# Substitutions in a minibinder against an Emcibacter DUF1330 protein

A phenylalanine near the target's N-terminus presents its ring at one end of the binding site, which continues across helices bearing leucine, valine and aspartate. The target is a DUF1330 domain-containing protein from Emcibacter, possibly a single domain of it, and the binder has 63 residues and two helices. All structures and binding effects here are computed, and none is measured.

Target sequence: MYVFPTDKQIEEFTARDPDLPMLMVNLVRFRENAFYPDGSRFTPCSGQTAFEERYAGPASQIAEAMGARLVIGEAVRQIFVGPEDEKWHRFYLLYYPETRIFLDLLVMPEFLDLSVHRTAGSLDARMIICDGPDVPNGLIKDFRP

Starting binder: MTELELLQSEKSFLLLLARIVDDGLAGTSGKFPIKMDTGQKENILRHIAQAARDVQRAAERLQ

In silico complex, binder last:
Amino acid sequence: MYVFPTDKQIEEFTARDPDLPMLMVNLVRFRENAFYPDGSRFTPCSGQTAFEERYAGPASQIAEAMGARLVIGEAVRQIFVGPEDEKWHRFYLLYYPETRIFLDLLVMPEFLDLSVHRTAGSLDARMIICDGPDVPNGLIKDFRP
Amino acid sequence: MTELELLQSEKSFLLLLARIVDDGLAGTSGKFPIKMDTGQKENILRHIAQAARDVQRAAERLQ
Repeated sequence: MYVFPTDKQIEEFTARDPDLPMLMVNLVRFRENAFYPDGSRFTPCSGQTAFEERYAGPASQIAEAMGARLVIGEAVRQIFVGPEDEKWHRFYLLYYPETRIFLDLLVMPEFLDLSVHRTAGSLDARMIICDGPDVPNGLIKDFRP
Repeated sequence: MTELELLQSEKSFLLLLARIVDDGLAGTSGKFPIKMDTGQKENILRHIAQAARDVQRAAERLQ
């Protein structure tokens, strides 16, 4: 189960050219109940409510204002190939026209203040970096059936 | 992953993030030279302090 990158993963990321576009593949598995370590700070809720309503909704508005784009987000219905006990709830593709936007978000007070809800709602996660398409030229070629 | 391990990983990530954006990691070329103002630095430090308290609280529950 993984929610944060390791030191080695972050170190590798810092070698990336910050001007390159970046496509982030996200998978998340929600906790049944959100885990807030100081139980007096926030009203109890489900992991899904913490992640999607308290974190992702507000966080996506901040990210969009900085130029990031949600390409697509979907509920996961089935793991067709994988370990039999593998489980994911949500899938998101996020596009950053410049990789630097991602780090700029992570240090913004408004965004960082929301991250407690991501931690509280997440049982497991994947964040997978791909090179992005050239969004100014308009086409994501592979979304047809 | 236990709740304590989760909180420890969050704290480690925040500490590393602060180093990347303030002075860069050893071996980086300064490709991410983010100049933080005093308020941004104070906010990151507040989050690190909270993460440290959360780790301690979780560890005490295992005693």

Every substitution is in the binder. Each mutant is built on, and compared with, the parent sequence, meaning the best design so far.

## Leu6→Val and Phe32→Leu

Binder Leu6, in the first helix, touches target Val3, Phe4 and Thr119. Binder Phe32, in the second, lies against target Phe13, Thr14, Pro18, Thr99, Arg100 and Leu103.

Predicted affinity decreases relative to the parent sequence, which stays. Val6 reaches only target Val3, and Leu32 loses target Thr99 and Arg100. Shorter side chains probably cover less hydrophobic surface, though either substitution could be responsible.

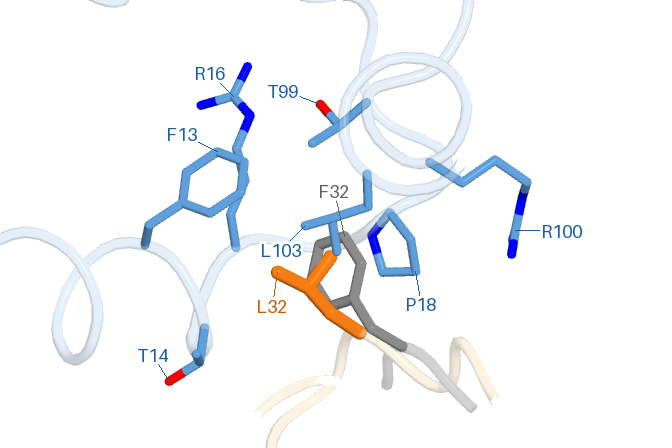
Phe32→Leu near target Phe13, Thr14, Pro18 and Leu103, with the old side chain gray, the new one orange and target residues blue. Each close-up shows one of several predicted models, with close polar atoms joined by dashes; the text goes by what most predictions agree on, which may be fewer bonds.

## Phe13→Tyr and Ile44→Val

Binder Phe13 sits against target Phe4, Pro5 and Ile10, while Ile44, in the second helix, meets target Val107.

The predicted call is reduced binding, so neither is kept. The binder shifts: Tyr13 keeps target Phe4 and hydrogen-bonds to target Ser115 but leaves the proline and isoleucine, and Val44 only grazes target Leu112. The hydroxyl may pull the ring from its nonpolar seat.

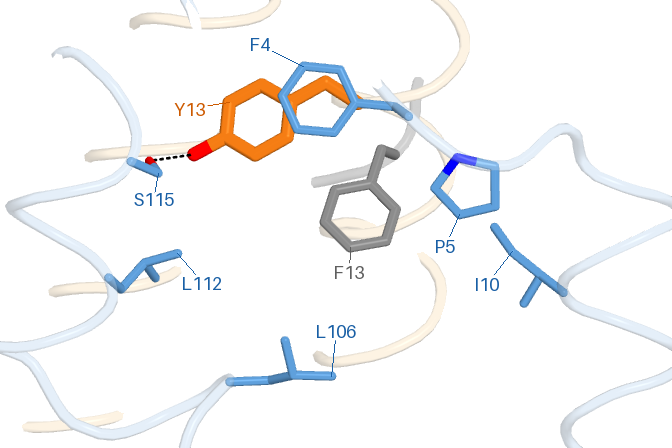
Phe13→Tyr with target Phe4, Pro5, Ile10 and Ser115.

## Phe32→Ser and Arg46→Ile

Binder Phe32 covers the patch around target Pro18 and Leu103, and Arg46 forms a salt bridge with target Asp113.

The pair renders the binder about as potent as before in the prediction, and the parent sequence stays. Neither new residue holds a steady target contact. The ring and the salt bridge therefore look dispensable, and Leu6→Val becomes the likelier cause of the first mutant's decline.

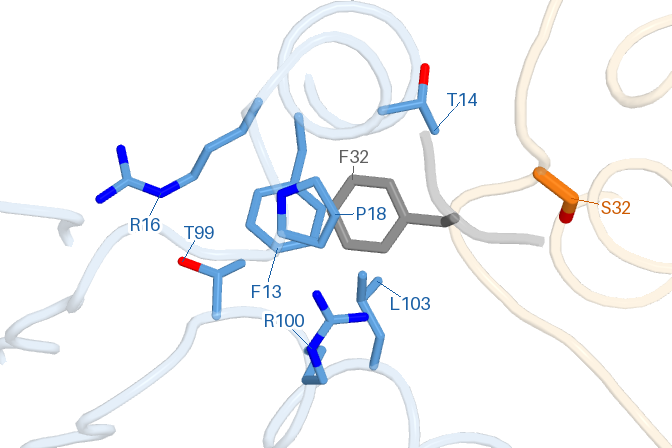
Phe32→Ser with target Phe13, Thr14, Pro18 and Leu103.

## Gly24→Arg and Phe32→Trp

Binder Gly24, in the first helix, has no steady target contact. Phe32 occupies its patch beside target Thr14 and Pro18.

The computed outcome is a more stable complex, and both substitutions carry forward. Trp32 keeps the old contacts and adds backbone hydrogen bonds to target Thr14 and Arg16, while Arg24 has no steady partner. The indole's hydrogen bonding may help, as may arginine's greater helix propensity than glycine's.

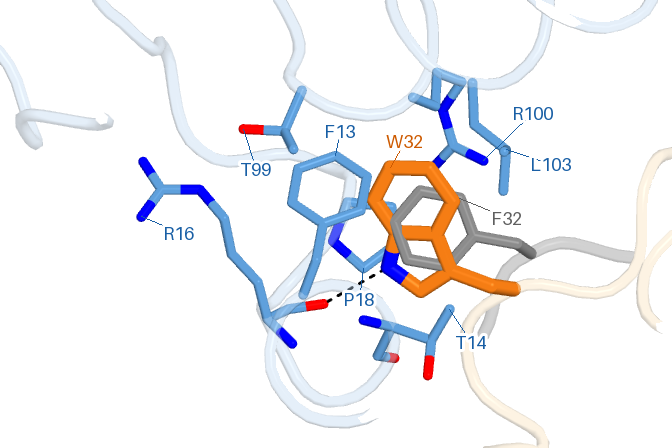
Phe32→Trp with target Thr14, Arg16, Pro18 and Leu103.

## Leu6→Lys and Phe13→Leu

Both binder residues touch target Phe4. Leu6 also meets target Val3 and Thr119, and Phe13 meets target Pro5 and Leu106.

The predicted effect on binding is a large reduction, and the mutant is dropped. It cannot be placed reliably on the target, so its contacts are unknown. Adding a charge and removing a ring together plausibly disrupts the hydrophobic cluster around target Phe4.

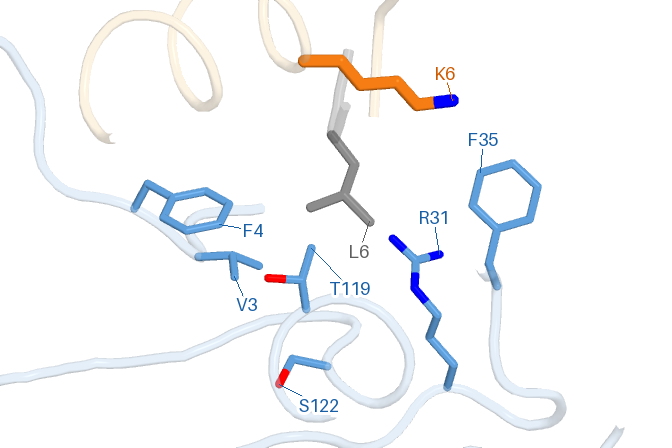
Leu6→Lys with target Val3, Phe4 and Thr119.

## Glu3→Gln and Phe13→Tyr

Binder Glu3, at the start of the first helix, pairs with target Arg31 and touches target Phe35. Binder Phe13 contacts target Phe4, Pro5 and Leu106.

Modelled affinity falls sharply, leaving the parent sequence in place. Gln3 makes no steady contact, and Tyr13 again trades nonpolar neighbours for a hydrogen bond to target Ser115. Tyrosine seems poorly suited here, although the lost salt bridge may also count.

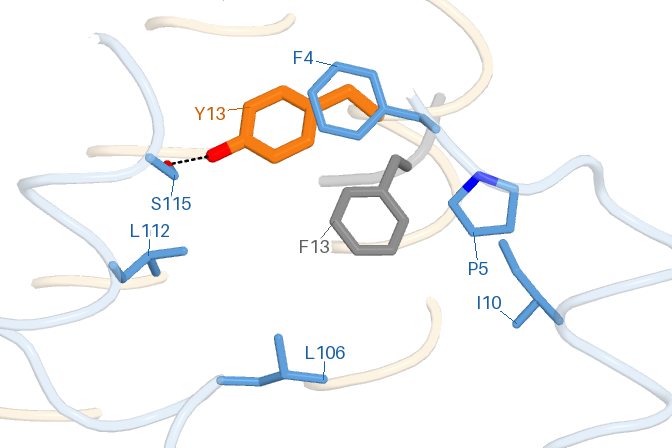
Phe13→Tyr with target Phe4, Pro5, Leu106 and Ser115.

## Glu3→Leu and Leu62→Val

Binder Glu3 contacts target Arg31 and Phe35. Leu62, near the binder's C-terminus, only brushes that same phenylalanine.

The prediction calls for weaker binding, and both are set aside. Leu3 and Val62 each rest against target Phe35, but the salt bridge is gone. Added hydrophobic contact apparently fails to replace the glutamate, whose negative charge also suits a helix N-terminus.

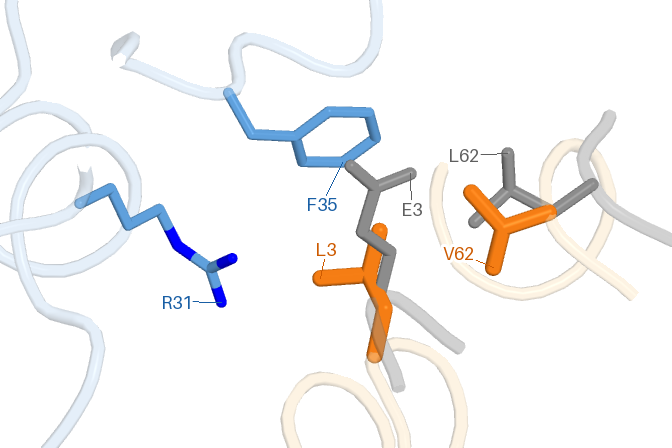
Glu3→Leu and Leu62→Val with target Arg31 and Phe35.

## Leu16→Ala and Asp37→Leu

Binder Leu16, midway along the first helix, touches target Asp7 and Ile10. Asp37, in the second helix, has no steady target contact.

These render the binder far more potent in the prediction, and the mutant becomes the parent sequence. Ala16 keeps target Ile10, and Leu37 has no steady partner. The binder shifts, bringing its Leu6, Ser9 and Leu14 against target Phe35, Phe4 and Leu112, respectively. Binder Arg24 now pairs with target Asp104, while Trp32 loses its hold and Glu3 its salt bridge. The gain may come from this reseating, but neither substitution is isolated.

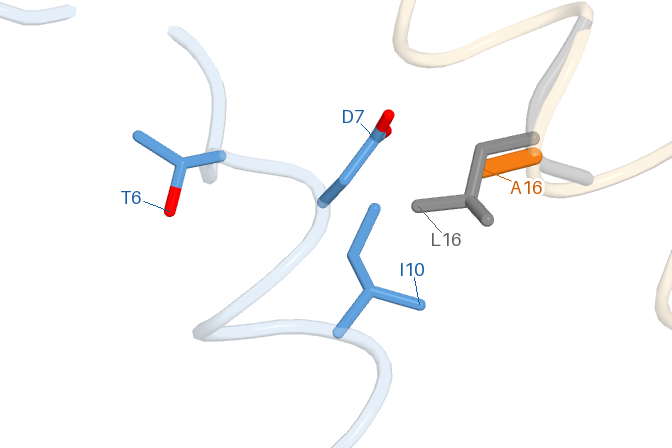
Leu16→Ala with target Thr6, Asp7 and Ile10.

## Glu3→Phe and Leu17→Val

Binder Glu3 now touches just target Phe35, and Leu17 lies on target Leu106 and Val107.

The computed outcome is a strongly destabilized complex, so neither is retained. Val17 keeps the same partners. Phe3 meets target Phe35 and Pro37, while binder Leu6 and Leu7 lose that phenylalanine. The new ring may be crowding out its own neighbours.

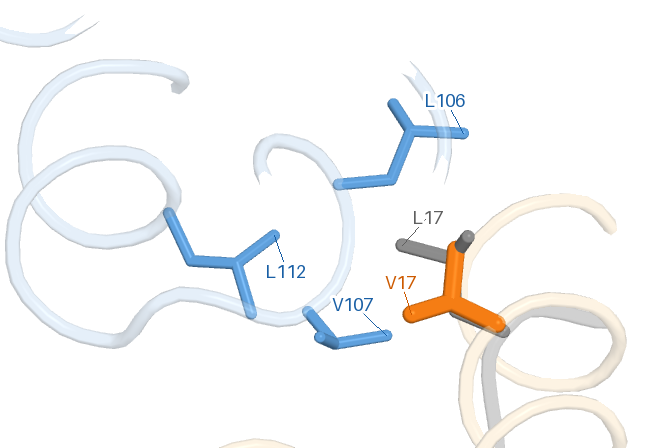
Leu17→Val with target Leu106, Val107 and Leu112.

## Arg19→Glu and Gly39→Asn

Binder Arg19 forms a salt bridge with target Asp7, and Gly39 lightly touches target Pro109.

The predicted effect is about neutral, and the parent sequence stays. Glu19 has no steady contact, and Asn39 remains at the margin. Tolerance of a charge reversal suggests this salt bridge adds little, perhaps because water competes for it.

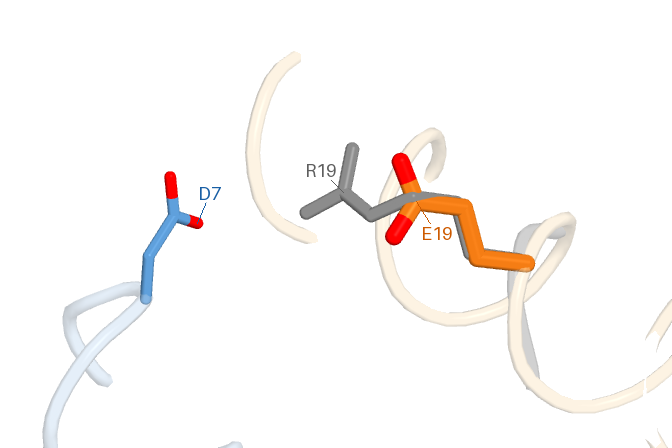
Arg19→Glu with target Asp7.

## Glu10→Val and Asn43→Val

Binder Glu10 lies against target Phe4 and hydrogen-bonds to target Thr119. Asn43 touches target Pro109 and hydrogen-bonds to target Asp113.

Predicted affinity drops steeply, and the mutant is discarded. The binder moves, with Val10 keeping only target Phe4 and Val43 losing steady contact. Valine can supply neither hydrogen bond, which probably loosens the placement of both helices.

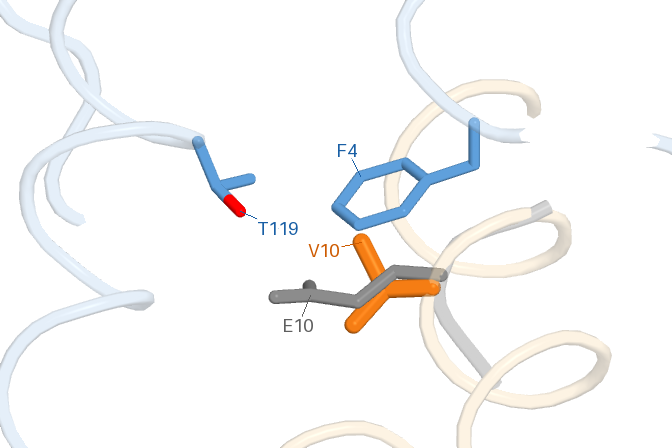
Glu10→Val with target Phe4 and Thr119.

## Arg24→Met and His47→Arg

Binder Arg24 rests on target Leu103 and pairs with target Asp104. His47 touches target Leu112 and hydrogen-bonds to target Asp113.

The predicted call is much weaker binding, so the parent sequence stands. Met24 keeps the leucine contact without the salt bridge. Arg47 hydrogen-bonds to target Ser115 and the Leu112 backbone instead of Asp113. Losing the links to both aspartates likely outweighs these new bonds.

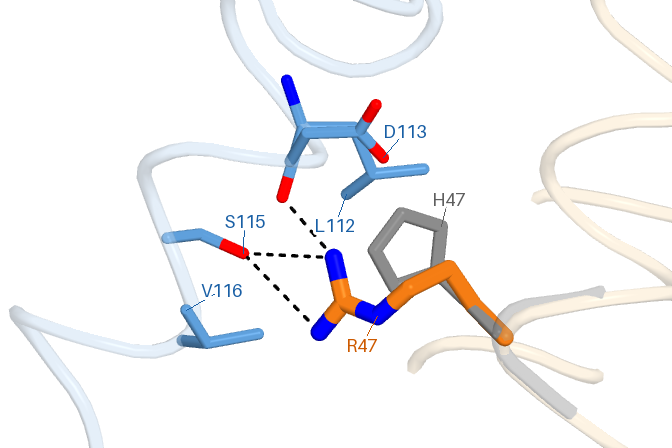
His47→Arg with target Leu112, Asp113 and Ser115.

## Glu10→Lys and Arg24→Gln

Binder Glu10 contacts target Phe4 and Thr119, while Arg24 spans target Leu103 and Asp104.

Together they render the binder far less potent in the model, and neither is kept. Lys10 retains target Phe4 but loses the hydrogen bond, which its amine cannot accept. Gln24 has no steady contact. Either loss could matter, and a new salt bridge from binder Arg61 to target Asp38 does not appear to compensate.

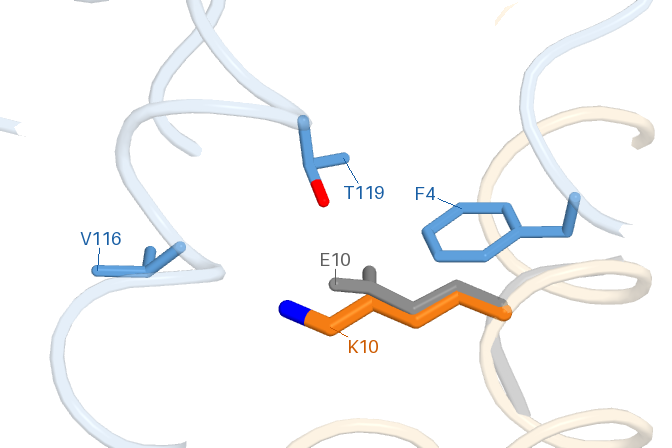
Glu10→Lys with target Phe4, Val116 and Thr119.

## Ile20→Met and Arg24→Glu

Binder Ile20 touches target Thr14 and Leu103, a helical turn from Arg24 and its salt bridge to target Asp104.

The modelled outcome is a less stable complex, and the mutant is dropped. Met20 adds target Ile10, but Glu24 has no steady contact, as expected of an acid near an aspartate. The decline is milder than with the neutral replacements at 24, perhaps because methionine offsets it.

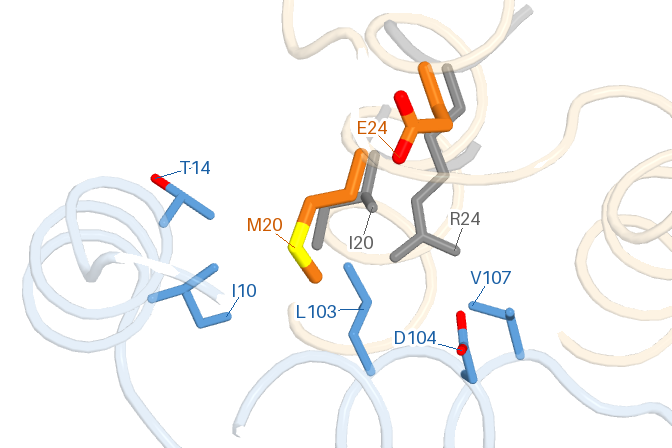
Ile20→Met and Arg24→Glu with target Ile10, Thr14, Leu103 and Asp104.

## Ala16→Phe and Leu17→Val

Binder Ala16 touches target Ile10, and Leu17 contacts target Leu106 and Val107.

The predicted effect is roughly neutral, so the parent sequence is retained. Phe16 extends to target Phe13 and Thr14, and Val17 keeps its partners. Position 16 evidently need not be small. Unless Phe16 masks a cost, Val17 is tolerated, pointing to Glu3→Phe as the cause of the earlier decline.

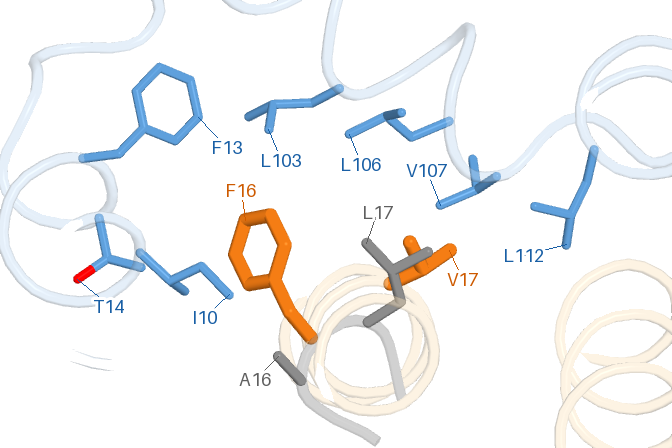
Ala16→Phe and Leu17→Val with target Ile10, Phe13, Thr14, Leu106 and Val107.

## Val21→Met and Arg24→Lys

Binder Val21 sits on target Val107, and Arg24 engages target Leu103 and Asp104.

Computed affinity decreases greatly, and neither substitution is kept. The binder shifts, Met21 stays on target Val107, and Lys24 finds no steady partner. Positive charge alone may not replace arginine's reach and forked head group, though the larger methionine could also displace the helix.

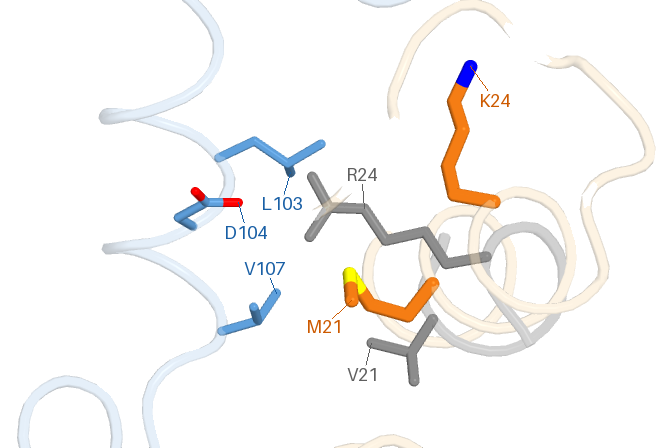
Val21→Met and Arg24→Lys with target Leu103, Asp104 and Val107.

## The resulting design

The best design carries Leu16→Ala, Gly24→Arg, Phe32→Trp and Asp37→Leu. Its predicted binding is far better than the starting binder's, and its interface is modelled with confidence.

Best binder: MTELELLQSEKSFLLALARIVDDRLAGTSGKWPIKMLTGQKENILRHIAQAARDVQRAAERLQ

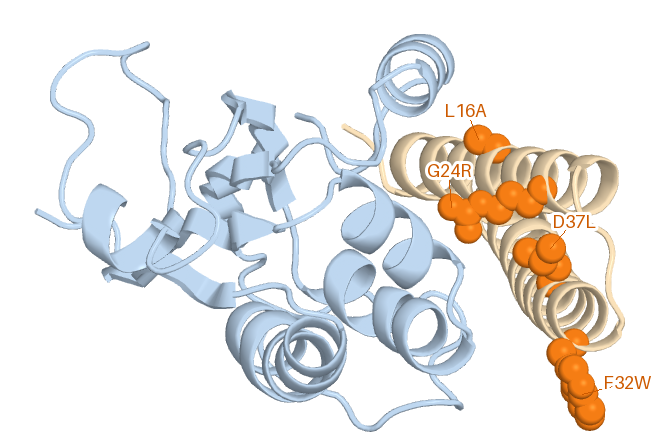
The whole complex, with the target pale blue, the binder pale orange and side chains that differ from the start as orange spheres.

## What this target wants

The predictions favor a hydrophobic face along the binder's first helix: Leu6 and Phe13 around target Phe4, and aliphatic residues at 17, 20 and 21 against target Leu103, Leu106 and Val107. They also favor polar partners beside that face, with binder Glu10 for target Thr119, Arg24 for target Asp104, and Asn43 and His47 for target Asp113. Glutamate is preferred at binder position 3, beside target Phe35.

Binder positions 16, 19, 32, 39 and 46 appear more permissive. Trp32 and Leu37 are inherited without steady contacts in the final complex.

The predictions argue against shortening or charging binder Leu6, putting tyrosine or leucine at 13, placing a ring at 3, and replacing Glu10 or Arg24, even with lysine. Because substitutions come in pairs, these preferences are inferences, firmest where different mutants agree.